Researcher: The target is a cupin domain-containing protein from Actinomycetes.

Target sequence: MQVPDGAEFHEFEQVWEQGVRAGRRYQEFLRVPAMSAGVYALAADAKDPQQPHAEDELYVVISGCGTVLVGEDSRPVGPGSIVYVPAEMPHRFTGITEDLRVVVVFSPAESRPTGGSS

Starting nanobody sequence: ELQLVESGGGLVQAGGSLTVSCAASGDISRFIVLGWSRQAPGKERELVAEIWRSGDWDYADTVKGRFTISRDNAKNTLYLQMNSLKPEDTAMYYCAASNGHHGISGDHWGQGTQVTVSG

The predicted pose of the binder on its target:
């Protein structure tokens, strides 16, 4: 199936529900060469085993409470938090006290991991 | 192209055990996450277990304590040991490999192996 030409319209709750029904942490809803995006959900106390990657990344927290670690910086996050993660920067969510639901954007589109793969 | 072939499915009595395997045609150690999903008739596919290159793992709540995911990188094989099986575990089981940074996202899937739990 080819990527649609033109605008796409998505509803956060519908994308999230699709991920829940599939038992996935992450449900991608957009993929074009310049970017990809998805909804990432982490239950309270969940582990976030991310590794550094080649793409720049943006998180927009929709709901929940936790902490984000980016490099050596640790910051609380909640609804409305926006986090930019530069390419190759180690990062993860931690200290999750209420289920996190986050919009994730990669630029360029998420492809293969850069950590340990070459 | 990476090929994944599941095997080991079959009919088993409730309370029994079964191991399903996934043989890969290539090096599985390069993928960020490997996992098992399942699909029962008329239901959406459900993630069952993940094992990450970092050594981390996770399980669906419905199988925690009963299922164990493991891998043998030298044999390019992923395993799912299923204990204390229940009729609701009846499903086609699929293995997956993904380079997604947030878990299994459907990059590579096998064709599945059927597990049927009777009683």
């Amino acid at each position: 199936m080819q990527v649609p030409d033109g605008a796409e319209f998505h509803e956060f709750e519908q994308v999230w529900e699709q991920g829940v029904r599939a038992g996935r942490r992450y449900q991608e809803f957009l993929r074009v060469p310049a970017m990809s995006a998805g909804v990432y959900a982490l239950a309270a106390d969940a582990k976030d085993p991310q590794q550094p990657h080649a793409e720049d990344e943006l998180y927009v927290v929709i709901s929940g409470c936790g902490t984000v670690l980016v490099g050596e910086d640790s910051r609380p996050v909640g609804p409305g938090s926006i986090v930019y993660v530069p390419a190759e920067m180690p990062h993860r969510f931690t200290g999750i006290t209420e289920d996190l639901r986050v919009v994730v954007v990669f630029s360029p589109a998420e492809s293969r991991p850069t950590g340990g793969s070459s | 192209e990476l090929q994944l072939v599941e095997s080991g499915g079959g009919l088993v009595q409730a309370g029994g055990s079964l191991t399903v395997s996934c043989a890969a045609s290539g090096d599985i150690s390069r993928f960020i996450v490997l996992g098992w999903s399942r699909q029962a008739p008329g239901k959406e596919r459900e993630l069952v277990a993940e094992i990450w290159r970092s050594g981390d793992w996770d399980y669906a709540d419905t199988v925690k304590g009963r299922f164990t995911i493991s891998r043998d990188n030298a044999k390019n094989t992923l395993y799912l040991q299923m204990n204390s099986l229940k009729p609701e575990d009846t499903a086609m089981y699929y293995c997956a490999a993904s380079n997604g940074h947030h878990g299994i996202s459907g990059d590579h899937w096998g064709q599945g192996t059927q597990v049927t739990v009777s009683g």

Modeller: The structures and binding effects here are model predictions, so experiments might show something different.

Researcher: The first trial is G100V, in the nanobody's CDR3. What happens?

Modeller: Predicted binding is weaker. The glycine only grazes target E110, and with valine the model cannot place the nanobody with confidence. A branched side chain may crowd this spot or restrict a backbone shape that glycine allows. The starting design remains the parent, the best version so far and the one each substitution is made on.

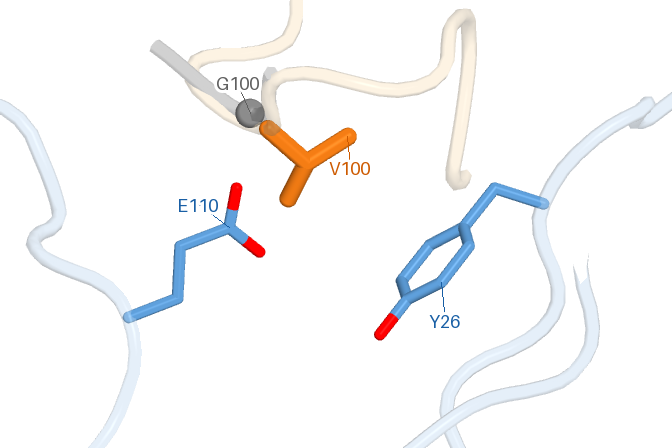
G100V near target Y26 and E110, with the old residue in gray, the new one in orange and the target's residues in blue. Dashes in these pictures mark polar contacts in a single prediction; only those that persist from model to model count as bonds in the text.

Researcher: What about W52F, in CDR2?

Modeller: Computed binding is about the same. Tryptophan rests against P49 in a target loop, and phenylalanine does too. Aromatic faces pair well with proline rings, and the smaller one seems adequate in this parent. With no gain, W52 stays.

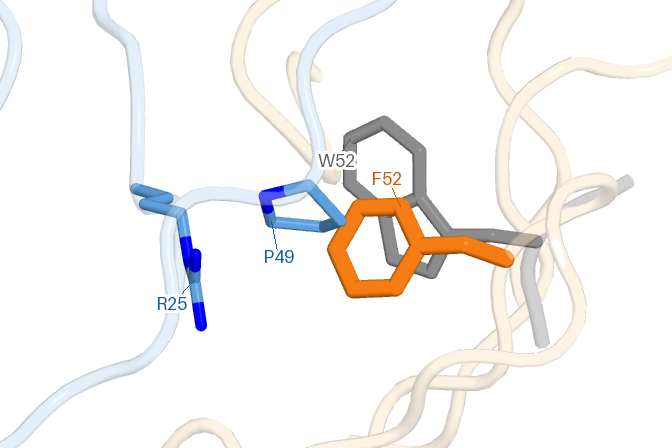
W52F beside target R25 and P49.

Researcher: And W52S, at the same position?

Modeller: That variant is less likely to bind, by the model. The large ring that lay against target P49 gives way to a small hydroxyl side chain, and no reliable binding arrangement emerges. Serine probably offers too little nonpolar surface to cover the proline. The parent is unchanged.

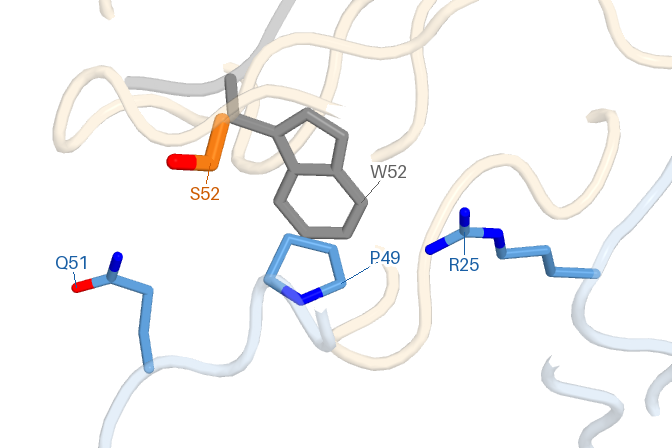
W52S with target R25, P49 and Q51.

Researcher: How does H102V fare in CDR3?

Modeller: Computed binding goes down, so histidine is kept. It nestles among target Y26, Y40, Q50 and F106 and hydrogen-bonds to Q50, E57 and Y59. That aromatic yet polar site appears to suit a ring that can both donate and accept hydrogen bonds. Valine's side chain can do neither, and the variant's position on the target is uncertain.

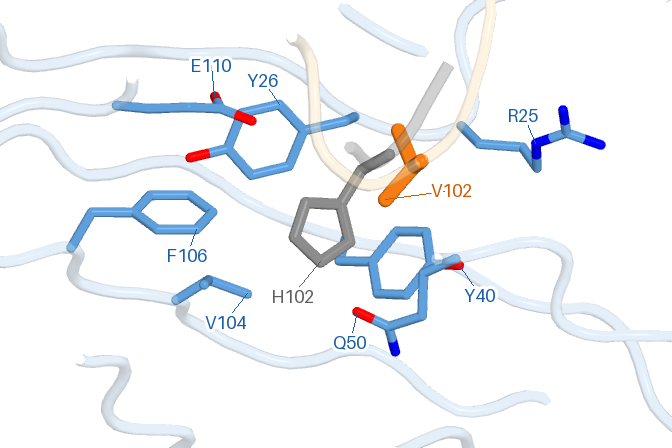
H102V among target R25, Y26, Y40, Q50, V104, F106 and E110.

Researcher: What does R30H do in CDR1?

Modeller: Predicted binding is stronger, and R30H joins the parent. Neither the arginine nor the histidine holds a consistent contact with the target in this comparison. A long, positive side chain becomes a shorter, mostly neutral ring, but the contacts do not explain the gain.

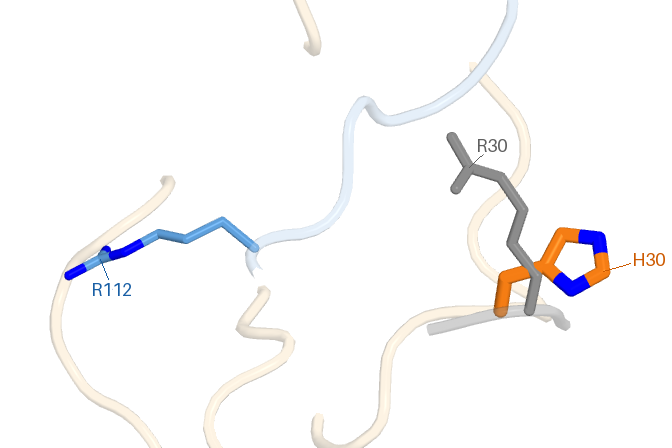
R30H shown with target R112.

Researcher: On that new parent, what comes of H102Y in CDR3?

Modeller: The nanobody is much less likely to bind, by the model, and the substitution is dropped. Histidine hydrogen-bonds to target Q50, E57 and Y59 while surrounded by aromatic rings, whereas tyrosine yields no dependable complex. Its larger ring may not fit, and its hydroxyl cannot stand in for histidine's ring nitrogens. Taken with valine, this suggests that the site selects for both size and hydrogen-bond geometry.

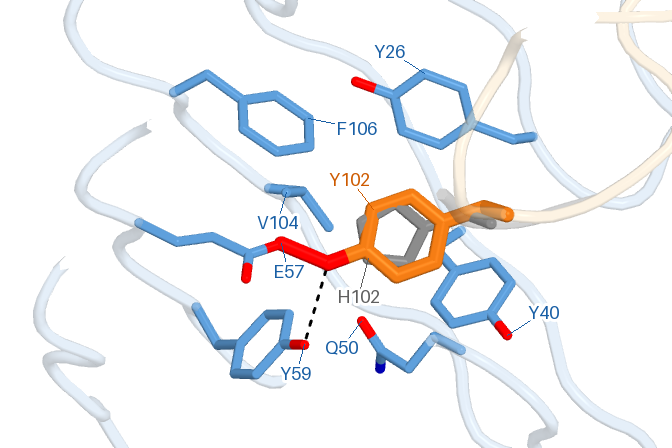
H102Y among target Y26, Y40, Q50, E57, Y59, V104 and F106.

Researcher: S105D puts a negative charge in CDR3. What is the result?

Modeller: Predicted binding is essentially unchanged. Serine brushes target R24 and Y26, while aspartate sits more firmly against Y26, and nanobody H101 gains a hydrogen bond to target E110. The cost of partly burying a charge may offset those additions. The parent keeps S105.

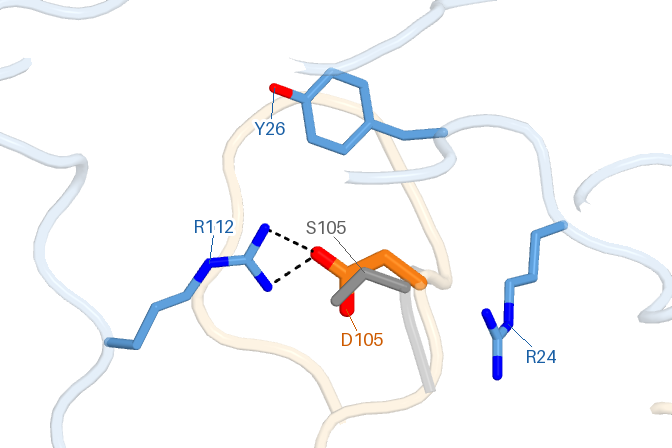
S105D near target R24, Y26 and R112.

Researcher: And G100E, also in CDR3?

Modeller: Computed binding goes down sharply. Glycine makes only glancing contact with target E110, and the glutamate variant has no trustworthy placement. Repulsion from E110 could contribute, but neutral valine is also unfavorable, so a need for little bulk or for glycine's backbone freedom fits both trials better. G100 stays.

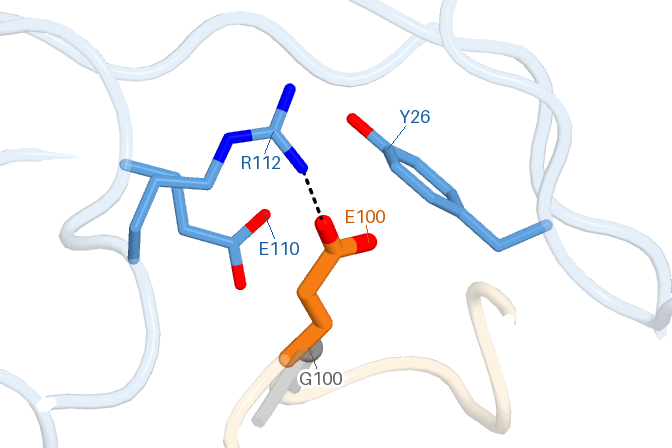
G100E with target Y26, E110 and R112.

Researcher: What happens next door, with N99V?

Modeller: The modelled interface is about as good as the parent's. Asparagine lies against P113, in the loop near the target's C-terminus, and valine touches both P113 and R112. This CDR3 position seems to accept a compact side chain whether polar or nonpolar. The added contact brings no clear advantage, so N99 is retained.

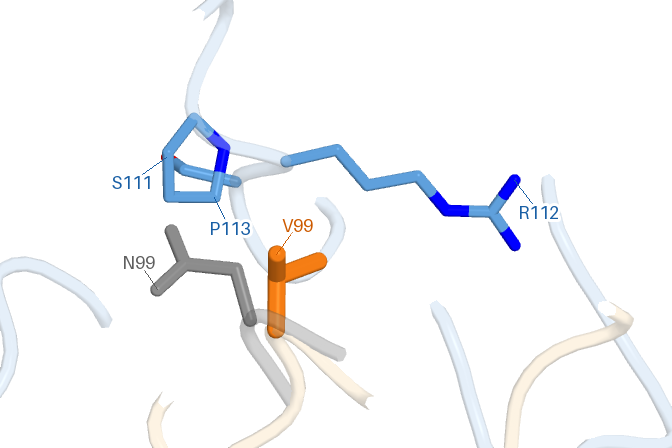
N99V beside target S111, R112 and P113.

Researcher: How does W52F in CDR2 compare now that the parent carries R30H?

Modeller: This time predicted binding is weaker, and tryptophan stays. Phenylalanine still meets target P49, but the salt bridge between nanobody D107 and target R112 disappears. The smaller ring may let the nanobody settle a little differently. A substitution that is neutral in one parent can carry a cost in another.

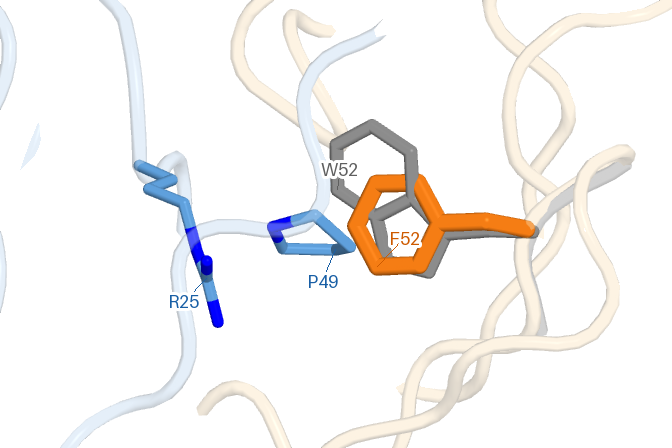
W52F in the R30H parent, with target R25 and P49.

Researcher: What is the effect of D107F in CDR3?

Modeller: Predicted binding is far weaker. Aspartate pairs with the positive charge of target R112, and with phenylalanine the model finds no convincing way to seat the nanobody. The likely cause is the loss of that charge pairing, perhaps compounded by the ring's bulk. D107 remains.

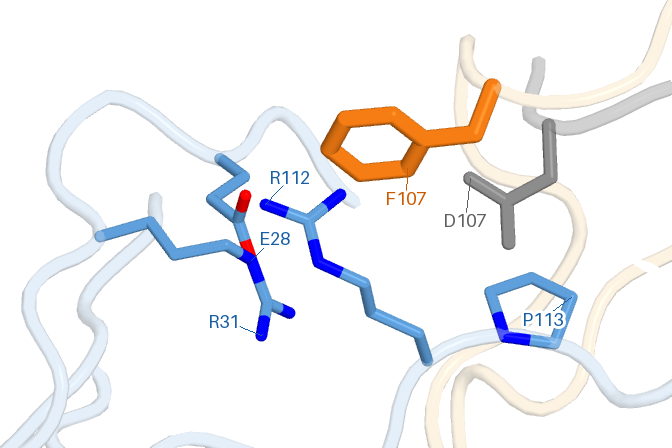
D107F with target E28, R31, R112 and P113.

Researcher: Back in CDR2, what about W52Q?

Modeller: By the model, this variant is much less likely to bind, so it is set aside. Tryptophan covers target P49, while glutamine leaves the complex poorly defined. Glutamine reaches farther than serine, but both are polar and lack a ring. The series suggests that an aromatic face matters here, with tryptophan the most dependable.

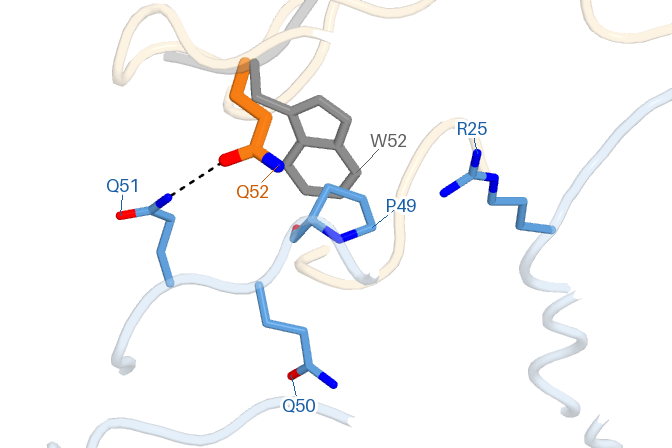
W52Q near target R25, P49, Q50 and Q51.

Researcher: How does I32R fare in CDR1?

Modeller: The modelled interface improves, and I32R is carried forward with R30H. Neither isoleucine nor arginine keeps a lasting contact with the target, but nanobody H101 gains a hydrogen bond to target E55. The benefit may therefore be indirect, with CDR1 influencing how CDR3 sits.

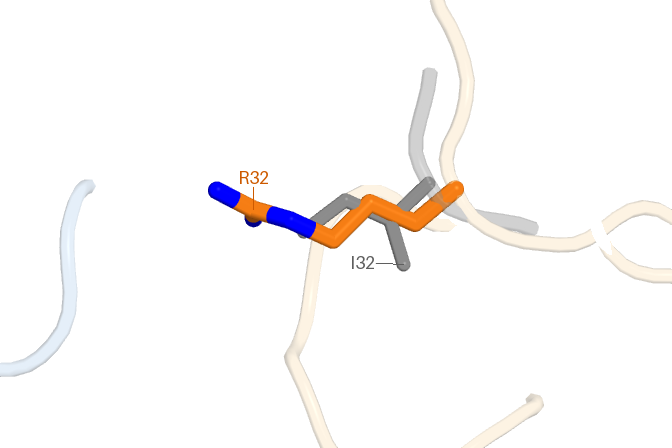
I32R, with no target residue close enough to be drawn.

Researcher: What does S54L do in CDR2?

Modeller: Computed binding goes down. Serine skims target P49 and Q51, and leucine makes fuller contact with Q51. Elsewhere, however, nanobody framework residue S37 loses its hydrogen bond to the backbone of target G23, and nanobody I104 loses its backbone bond to target Y26. The extra bulk may nudge the nanobody away from those partners. The parent keeps serine.

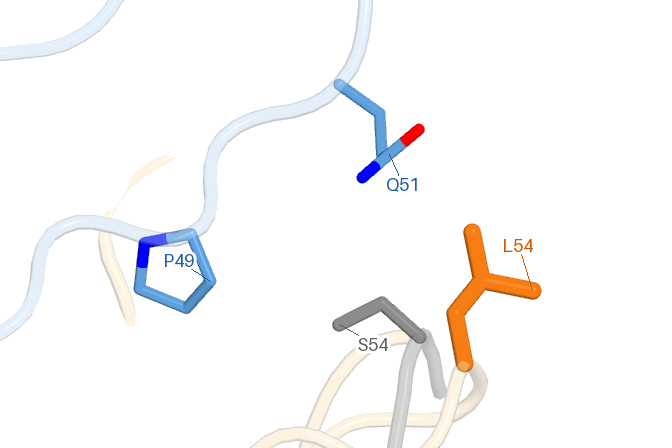
S54L beside target P49 and Q51.

Researcher: And H101L, in CDR3?

Modeller: The modelled interface deteriorates markedly, so H101 stays. Like histidine, leucine fits against target H53, F106 and E110 and keeps the backbone hydrogen bond to E110. It cannot make histidine's bond to target E55, though, and the backbone link between nanobody I104 and target Y26 is lost too. Filling the space appears insufficient without the ring's polar atoms.

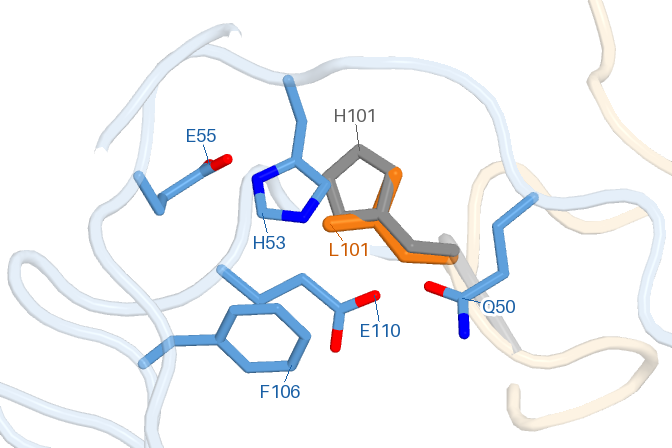
H101L among target Q50, H53, E55, F106 and E110.

Researcher: What comes of I104Q, farther along that loop?

Modeller: Predicted binding is much weaker. The backbone of I104 hydrogen-bonds to the backbone of target R25 and Y26, whereas glutamine only brushes the stretch from G23 to Y26. Nanobody S37 also loses its bond to target G23, and nanobody S105 its contact with target Y26. Glutamine has the same backbone atoms, so isoleucine's branched, nonpolar side chain probably helps hold them in position for pairing. I104 is retained.

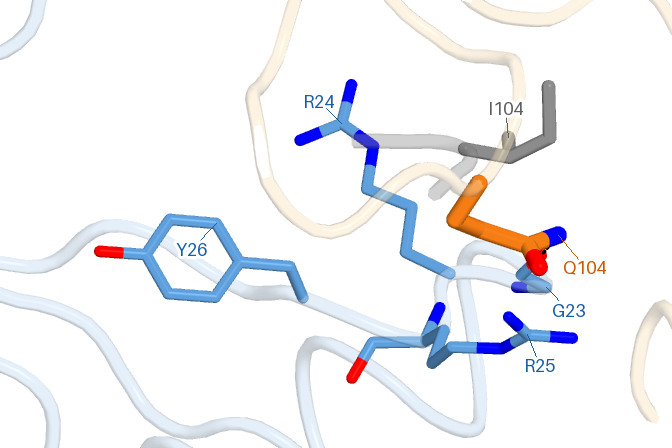
I104Q alongside target G23, R24, R25 and Y26.

Researcher: What is the effect of W57T in CDR2?

Modeller: Computed binding goes up, and W57T becomes part of the parent. Tryptophan and threonine each make only slight contact with target K47, but the neighboring nanobody residue D58 now rests against target A46. Removing a large ring that contributes little directly may let this part of CDR2 settle closer.

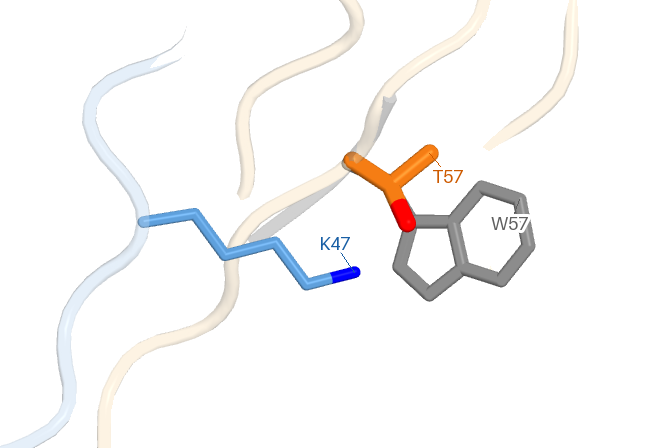
W57T near target K47.

Researcher: How does G106D fare in CDR3?

Modeller: The modelled interface deteriorates substantially, and glycine is kept. G106 lightly touches target R24, while aspartate lies against target P113 and nanobody H102 gains contact with target V104. However, the hydrogen bond from nanobody S37 to target G23 goes, as do the backbone bond from nanobody R45 to target R21 and the contact of nanobody D58 with target A46. A side chain here may tilt the whole nanobody, gaining contacts in CDR3 at the expense of the framework and CDR2.

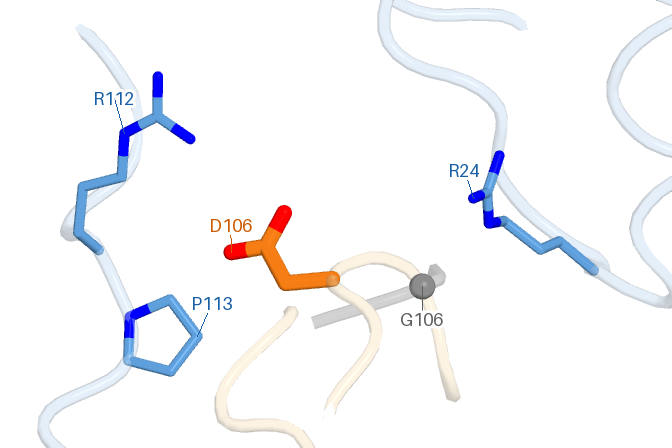
G106D with target R24, R112 and P113.

Researcher: Which design ranks highest overall?

Modeller: The one carrying R30H, I32R and W57T. Its predicted binding is much stronger than the starting design's, although confidence in its interface is moderate.

Its sequence is: ELQLVESGGGLVQAGGSLTVSCAASGDISHFRVLGWSRQAPGKERELVAEIWRSGDTDYADTVKGRFTISRDNAKNTLYLQMNSLKPEDTAMYYCAASNGHHGISGDHWGQGTQVTVSG

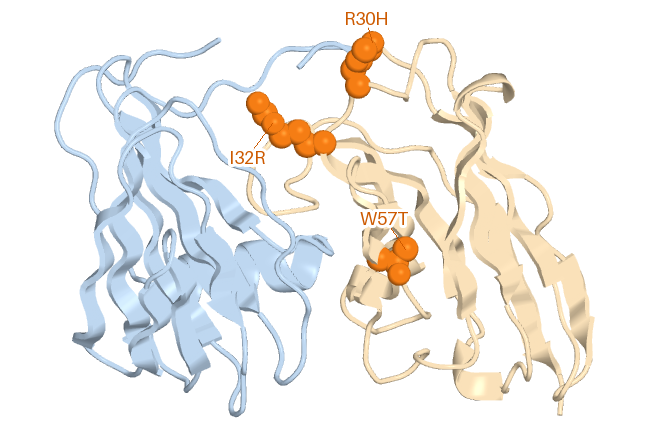
The whole final complex, with the target in pale blue, the nanobody in pale orange and the side chains from R30H, I32R and W57T as orange spheres.

Researcher: So what does this target want from a binder?

Modeller: The predictions favor histidines at nanobody positions 101 and 102, where compact rings can meet aromatic neighbors and also form hydrogen bonds, H101 with target E55 and H102 with target Q50, E57 and Y59. They favor isoleucine at 104, whose backbone pairs with target R25 and Y26, aspartate at 107 opposite target R112, and an aromatic ring at 52, preferably tryptophan, against target P49.

Around those positions, the final model matches target arginines with acidic nanobody residues, E44 with R21, and E50 and D58 with R25. Framework S37 and R45 hold the target's backbone at G23 and R21, though no trial substitutes any of these supporting residues. In CDR1, H30 and F31 lie along the target's tail from G115 to S117 in this final model.

The predictions disfavor replacing the nanobody's glycines at 100 and 106 with the larger residues tried, putting leucine at 54, or removing the ring at 52. They also disfavor trading the histidines or D107 for nonpolar or bulkier groups, and I104 for glutamine. Positions 99 and 105 look more tolerant. The computed gains come from positions 30, 32 and 57, which have little or no direct contact when substituted, so the predictions favor preserving the central contacts, adjusting their surroundings, and weighing any new contact against what is lost elsewhere.